# Side-chain substitutions in a minibinder against a DUF2087 protein

The binder covers a patch of loops and adjoining helices on a DUF2087 domain-containing protein from Lactobacillales. Here, positively charged arginines and lysines accompany a cluster of tyrosine, valine and proline side chains.

Target sequence, possibly a single domain of the protein: MVEETIARYMRDGRFYVLPRKQKNRLEVFRYIYQHLQQYAQEFTEPELNERIKEVYEDFATMRRYLVDYKFLIRDNYGKSYQLNHQVGQAPQMEAAHELEN

Starting minibinder, 82 residues: LSPDVREFLRQIAEIVEKFKKAKTAVQVRALLVELIDVMDNTEDYKKANPGDAKAQRDAEATLAILNINIDIFLAQQERRRQ

In silico complex, binder last:
């Protein structure tokens, strides 16, 4: 069931806006992750685009957000995308310096 | 009305006034983003006052006004695409 906060950003089962506050944006990303999870664990790029477009018109931008926020993992060779089962973690900006040797 | 709710309502009125002058879909989209900012702030105000019945009613009334205007802006955005 859609939470009351997330429902404010939706009309006719689609998002008309992406909220600006990070907590609210993450709820949108989690909703879209759950939407994708109904269909598969892995997607080609066209498959992913079509499923995102069902709920968010600018699917290319949303796909980029989902990868950047670690909801999706992209395969560089085939443009395949996998659901990240460790969803729920915000990007760890302070831990980004792991490999400076 | 609390100062917070009074400010939310002032912001909505200002956005609606800008909407009357908006000519392009891009302008309407920017105003939708402004409305969503007010909506999110109204939700935060509601959450910050959980035991205050007046605050709850005032926030709900403000959210209702916001939703009405969002629907108007979305309908106008669709007409301009045609």
């Amino acid at each position: 069931m859609v939470e009351e906060t997330i429902a404010r950003y939706m009309r006719d089962g689609r998002f008309y806006v992406l909220p600006r506050k990070q907590k609210n944006r993450l709820e949108v990303f989690r909703y879209i992750y759950q939407h994708l999870q109904q269909y598969a664990q892995e997607f080609t790029e066209p498959e992913l685009n079509e499923r995102i477009k069902e709920v968010y018109e600018d699917f290319a931008t949303m796909r980029r957000y989902l990868v950047d926020y670690k909801f999706l993992i992209r395969d560089n060779y085939g443009k395949s995308y996998q659901l990240n089962h460790q969803v729920g973690q915000a990007p760890q900006m302070e831990a980004a310096h792991e490999l400076e040797n | 009305l609390s100062p917070d709710v009074r400010e939310f309502l002032r912001q909505i009125a200002e956005i609606v006034e800008k909407f009357k002058k908006a000519k392009t879909a891009v302008q309407v989209r920017a105003l939708l983003v402004e409305l969503i900012d007010v909506m999110d702030n109204t939700e935060d105000y509601k959450k910050a006052n959980p035991g205050d019945a007046k605050a709850q009613r005032d926030a709900e009334a403000t959210l209702a006004i916001l939703n009405i205007n969002i629907d108007i802006f979305l309908a106008q955005q669709e007409r301009r695409r045609q």

All structures and binding effects described here are computed predictions, not experimental observations.

The binder's second helix lies across target Tyr9, Tyr16, Val17 and Pro19 and reaches Arg8, Arg20, Lys21 and Asn24. Its third helix meets target Arg11 and Tyr16. Each step makes one substitution in the binder and is compared with the baseline, the best design up to that point.

## The basic loop and the periphery

Lysine 54 to glutamate reverses a charge on the third helix, at a site with no persistent target contact. The substitution is computed to be neutral and is not kept. Glutamate also stays clear of the target, which probably explains the indifference.

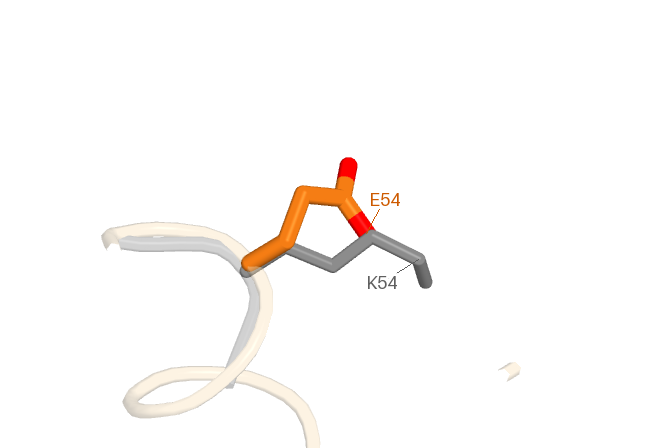
Lysine 54 to glutamate, with the old side chain gray and the new one orange; target residues, blue in other close-ups, are too distant to appear. Only one of the repeated predictions is pictured each time, with dashes for its possible hydrogen bonds; the discussion ignores those that don't recur across predictions.

Valine 33 to threonine alters a second-helix residue that rests against target Arg20. The computed effect is unfavorable. Threonine only grazes Arg20, and binder Lys47 now lies near the like-charged target Lys23. Exchanging a methyl group for a hydroxyl plausibly weakens packing against the arginine's hydrocarbon stem.

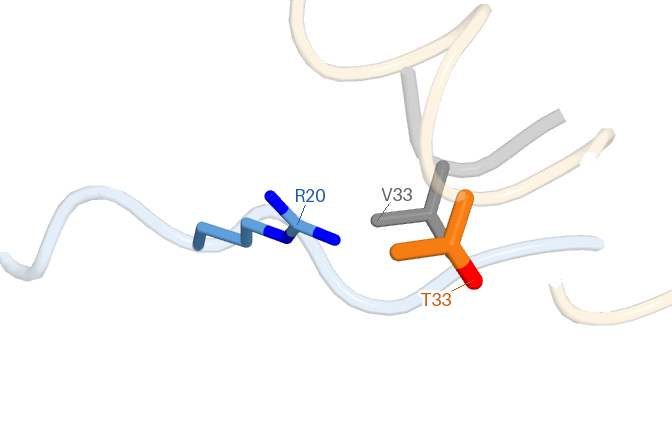
Valine 33 to threonine, beside target Arg20.

Farther along that helix, aspartate 44 to tyrosine replaces the salt-bridge partner of target Lys21. This is computed to be strongly unfavorable. The variant cannot be placed reliably on the target, but loss of the charge pair is a likely cause.

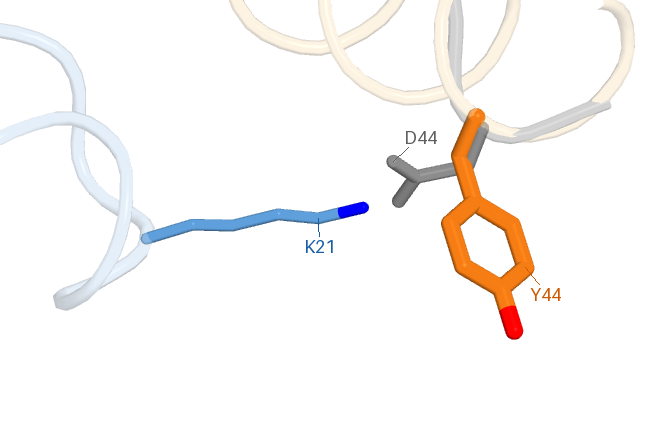
Aspartate 44 to tyrosine, overlaid on the baseline pose with target Lys21.

## Around target Tyr16 and Lys21

Binder Leu74, on the third helix, leans on target Tyr16. Changing leucine 74 to lysine is computed to be highly unfavorable. No dependable binding geometry emerges, perhaps because a nonpolar contact gives way to a positive charge facing an already basic surface.

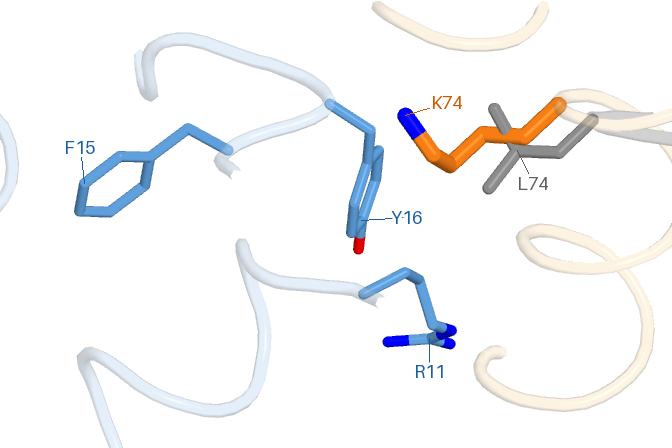
Leucine 74 to lysine, overlaid on the baseline pose with target Arg11, Phe15 and Tyr16.

Arginine 29 to valine shortens a second-helix side chain that has no consistent partner in the starting complex. The step is computed to be unfavorable. Valine touches target Tyr16, but the binder sits differently, so the new contact may come at the expense of the original fit.

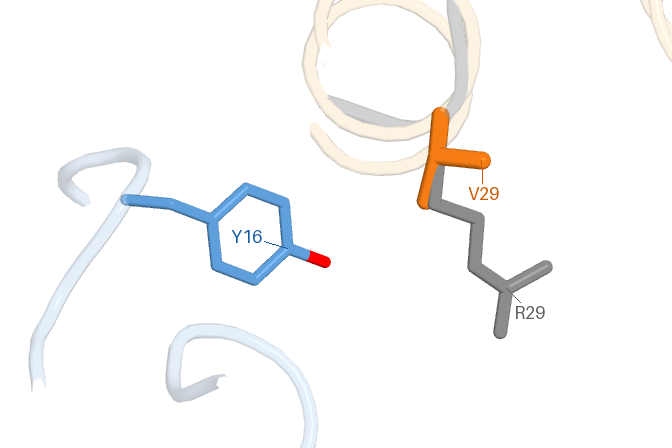
Arginine 29 to valine near target Tyr16, with the earlier binder overlaid on the new pose.

Isoleucine 70 to tyrosine puts an aromatic ring at another third-helix contact with target Tyr16. The computed result is strongly unfavorable. The binder's placement becomes uncertain, and the longer, hydroxyl-bearing side chain may fit poorly where a compact hydrocarbon sat.

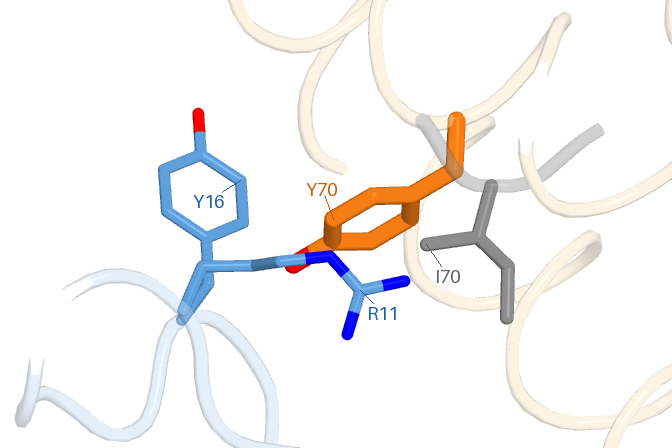
Isoleucine 70 to tyrosine, with target Arg11 and Tyr16.

Aspartate 44 to arginine reverses the charge paired with target Lys21. It is computed to be very unfavorable, and the complex has no well-defined arrangement. Repulsion may contribute, although the similar result with uncharged tyrosine points to the missing carboxylate as the shared cause.

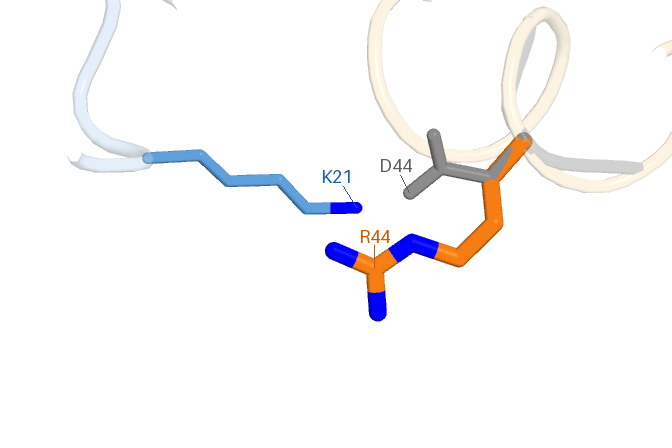
Aspartate 44 to arginine, overlaid on the baseline pose with target Lys21.

Isoleucine 70 to glutamate introduces an acid where the binder meets the ring of target Tyr16. This substitution is computed to be unfavorable, though less so than tyrosine. Its contacts cannot be assigned with confidence, but both variants suggest a preference for an aliphatic side chain here. The starting design remains the baseline.

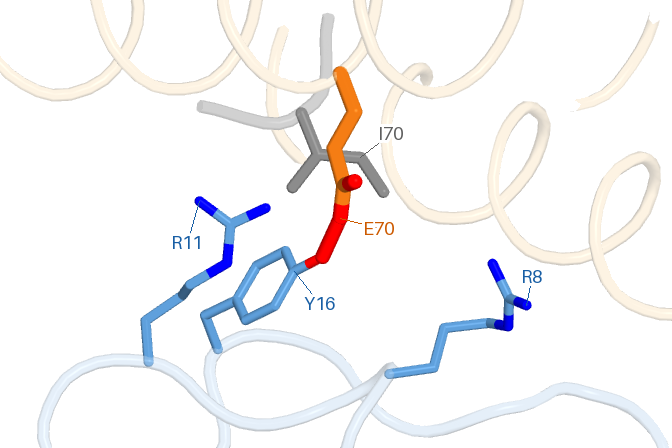
Isoleucine 70 to glutamate, with target Arg8, Arg11 and Tyr16.

## The flanks at target Arg8 and Glu57

Glutamate 43 to tyrosine changes a second-helix residue that lies against target Arg8 without forming a salt bridge. The step is computed to be strongly favorable, and the variant becomes the baseline. Tyrosine retains the Arg8 contact. Its broad ring may support the arginine better, possibly through a cation–π interaction.

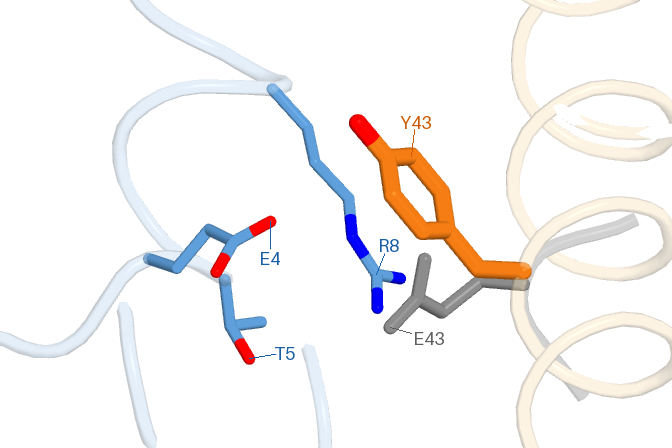
Glutamate 43 to tyrosine, with target Glu4, Thr5 and Arg8.

In this baseline, binder Arg81 at the end of the third helix forms a salt bridge with target Glu57. Arginine 81 to asparagine is computed to be about neutral and is not carried forward. Asparagine has no lasting target contact, suggesting that the bridge contributes little, as is common for exposed charge pairs.

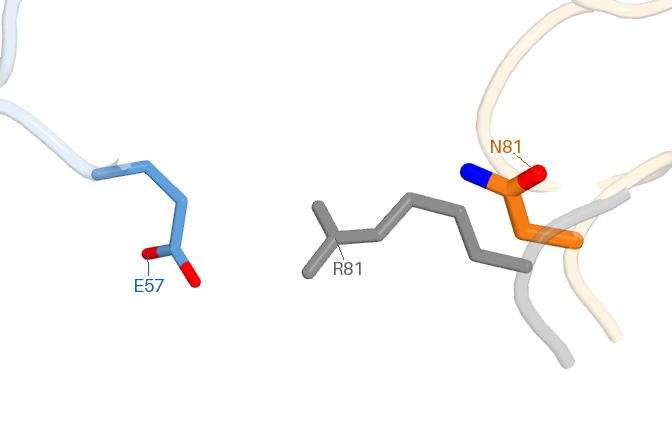
Arginine 81 to asparagine, with target Glu57.

## The center around target Tyr9 and the binder's tail

Isoleucine 36 to valine trims a second-helix residue nestled among target Tyr9, Tyr16, Val17 and Pro19. Computed to be favorable, it joins Tyr43 in the binder baseline. Valine contacts just Tyr9 and Val17 in this model. The contacts alone do not explain the gain, although a smaller side chain might let the helix seat more comfortably.

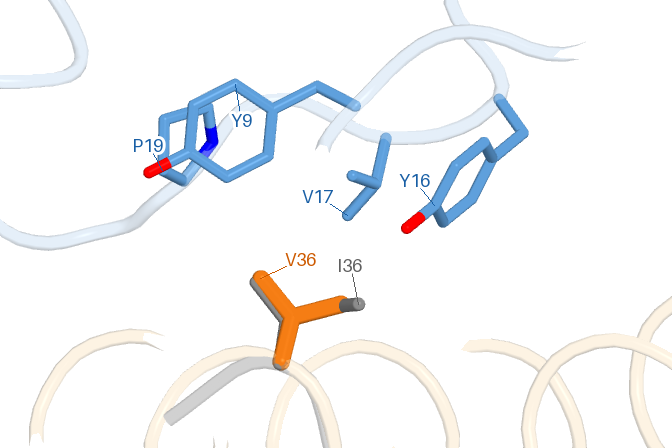
Isoleucine 36 to valine, among target Tyr9, Tyr16, Val17 and Pro19.

One turn along, binder Asp40 forms a salt bridge with target Arg8, hydrogen-bonds to target Tyr9 and Asn24, and rests against that tyrosine. Aspartate 40 to histidine is computed to be strongly unfavorable. No trustworthy pose results, presumably because a larger, mostly neutral ring cannot reproduce the carboxylate's network.

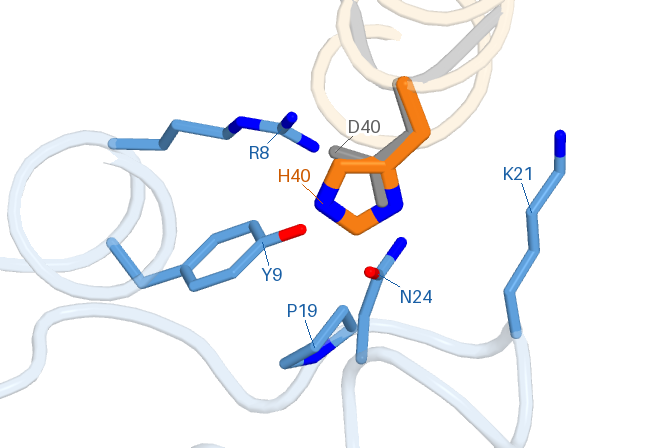
Aspartate 40 to histidine, overlaid on the baseline pose with target Arg8, Tyr9 and Asn24.

Aspartate 40 to serine offers the same partners, target Arg8, Tyr9 and Asn24, a small hydroxyl. Again the computed effect is very unfavorable. The binder shifts, and serine hydrogen-bonds to target Lys21 instead. Polarity without the aspartate's charge and reach appears insufficient.

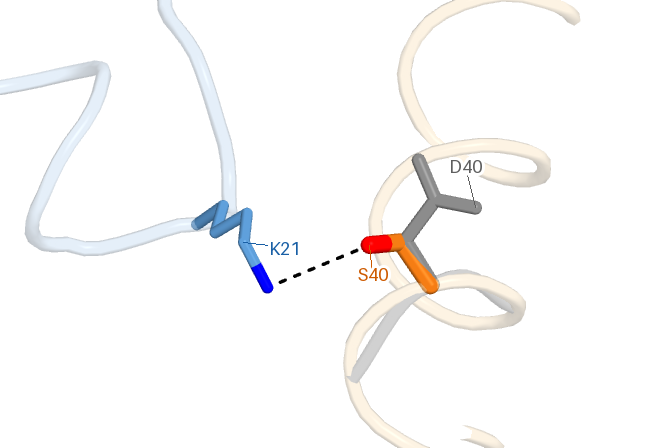
Aspartate 40 to serine near target Lys21, with the earlier binder overlaid on the new pose.

Near the binder's tail, arginine 79 to lysine exchanges a third-helix residue that does not steadily engage the target. The exchange is computed to make essentially no difference, and the baseline stands. Lysine keeps the charge and likewise finds no partner, so the interface is probably undisturbed.

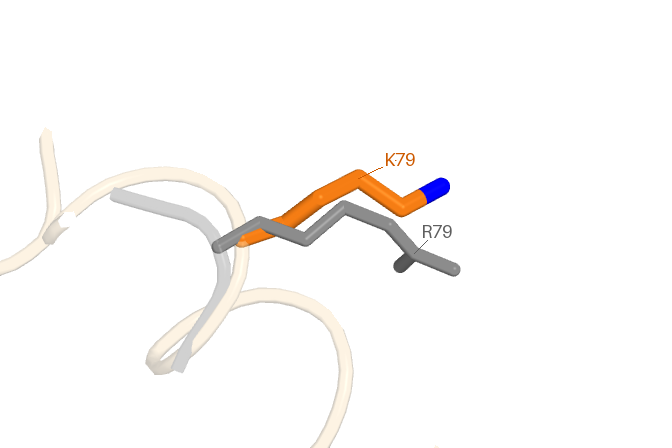
Arginine 79 to lysine, with no target residue near enough to draw.

Aspartate 40 to tryptophan brings a large aromatic group into the network with target Arg8, Tyr9 and Asn24. The outcome is computed to be highly unfavorable. Tryptophan presses against target Ile6, Tyr9, Pro19, Asn24 and Glu27. Binder Leu32 and Val33 gain contact with target Val17, and binder Asp37 hydrogen-bonds to the backbone of target Arg20. However, binder Val36, Met39 and Asp44 lose their respective contacts with target Tyr9, Arg8 and Lys21. The added packing apparently cannot repay these losses and that of the aspartate's own bonds.

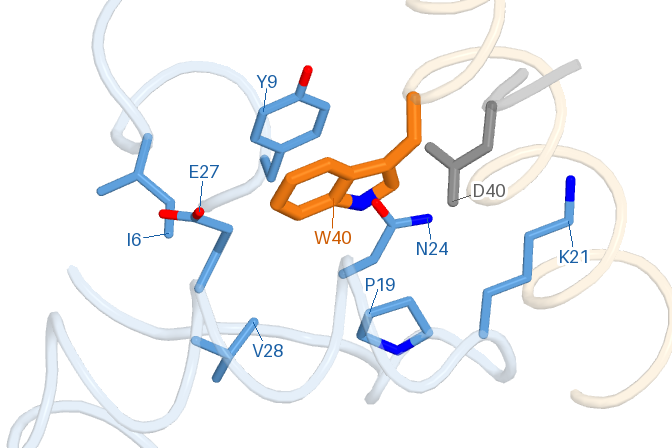
Aspartate 40 to tryptophan, with target Ile6, Tyr9, Pro19, Lys21, Asn24, Glu27 and Val28.

## The stretch from target Arg8 to Tyr16

Tyrosine 43 to threonine puts a short, branched side chain in place of the ring lying on target Arg8. This is computed to be strongly unfavorable. Threonine makes no sustained target contact and the binder adopts another pose, supporting the idea that this position benefits from reach and a broad face.

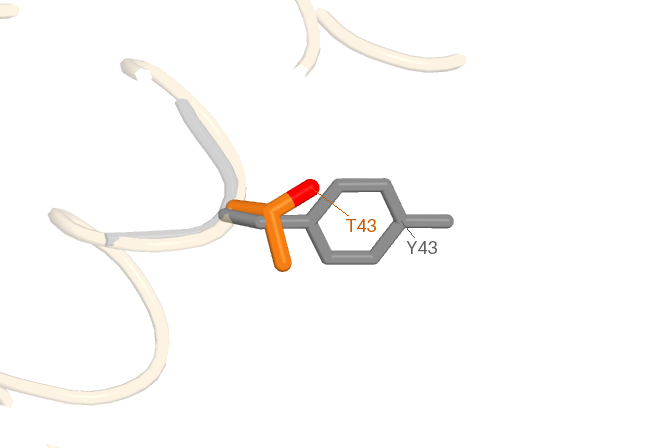
Tyrosine 43 to threonine, with the earlier binder overlaid on the new pose and no target residue near enough to draw.

Leucine 32 to isoleucine moves the branch point of a second-helix side chain that touches target Tyr16 in the current baseline. The substitution is computed to be favorable and is carried forward. Isoleucine touches the same residue, so a closer match to the ring is possible, but the contacts do not reveal the cause.

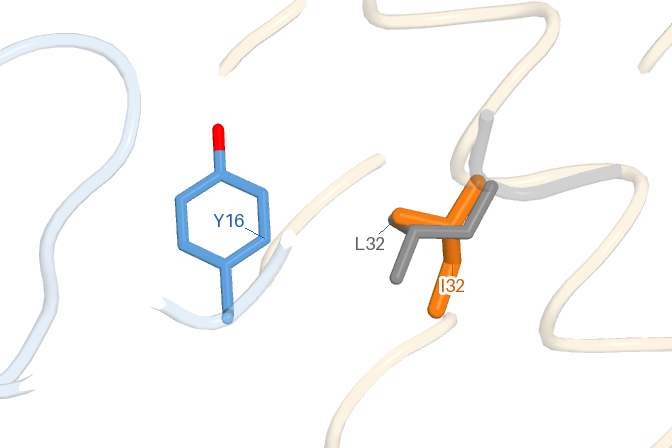
Leucine 32 to isoleucine, beside target Tyr16.

On the third helix, asparagine 67 to tryptophan replaces a hydrogen-bond partner of target Arg11. The computed outcome is unfavorable. Tryptophan lies against target Arg8 and Arg11, but the hydrogen bond is gone. Unlike position 43, this site seems to suit a small polar group better than a ring.

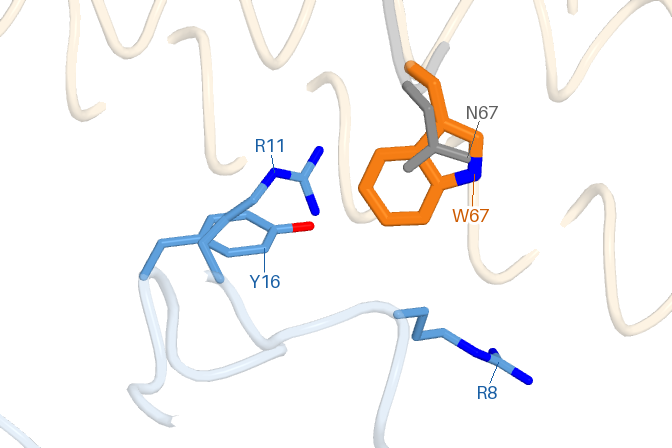
Asparagine 67 to tryptophan, with target Arg8, Arg11 and Tyr16.

Leucine 74 to isoleucine reshapes a third-helix contact with target Tyr16. It is computed to be neutral, so leucine stays. Isoleucine preserves the contact, and comparison with the lysine variant suggests that nonpolar character matters more here than branching.

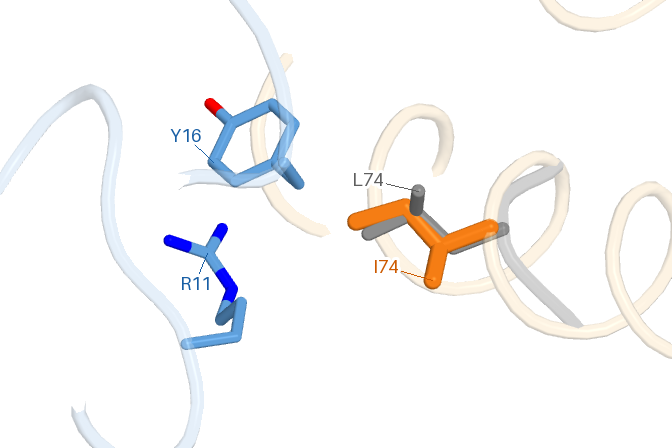
Leucine 74 to isoleucine, with target Arg11 and Tyr16.

## The interface as a whole

The highest-ranked design combines glutamate 43 to tyrosine, isoleucine 36 to valine and leucine 32 to isoleucine.

Its sequence: LSPDVREFLRQIAEIVEKFKKAKTAVQVRALIVELVDVMDNTYDYKKANPGDAKAQRDAEATLAILNINIDIFLAQQERRRQ

It is computed to be far more favorable than the start, with a confidently predicted interface. In this model, binder Val36 reaches target Tyr16 and Pro19 as well as Tyr9 and Val17, so shedding those contacts is unlikely to be the source of its benefit. Binder Arg29 hydrogen-bonds to the backbone of target Tyr16, and binder Asp44 pairs with target Lys21 and Lys23.

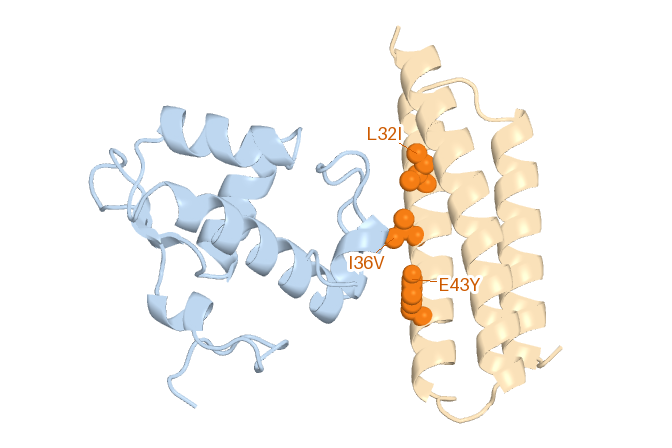
The final complex, with the target pale blue, the binder pale orange and side chains that differ from the start as orange spheres.

The predictions favor a second helix anchored by aspartates: one at position 40 for target Arg8, Tyr9 and Asn24, and one at 44 for the target's lysines. They also favor tyrosine at binder position 43 against target Arg8, a compact valine at 36 in the central cluster, and valine at 33 against target Arg20. Target Tyr16 is best served by aliphatic neighbors, with isoleucine at binder positions 32 and 70 and either leucine or isoleucine at 74. Asparagine at 67 and arginine at 29 are preferred to the replacements tried. Binder Asp37 and Asp71 pair with target Arg20 and Arg11, respectively, but their importance is untested.

The predictions disfavor removing either anchoring carboxylate, adding charge at 70 or 74, and placing bulky rings at 40, 44, 67 or 70, even where they add contacts. Peripheral binder positions 54, 79 and 81 tolerate the substitutions examined.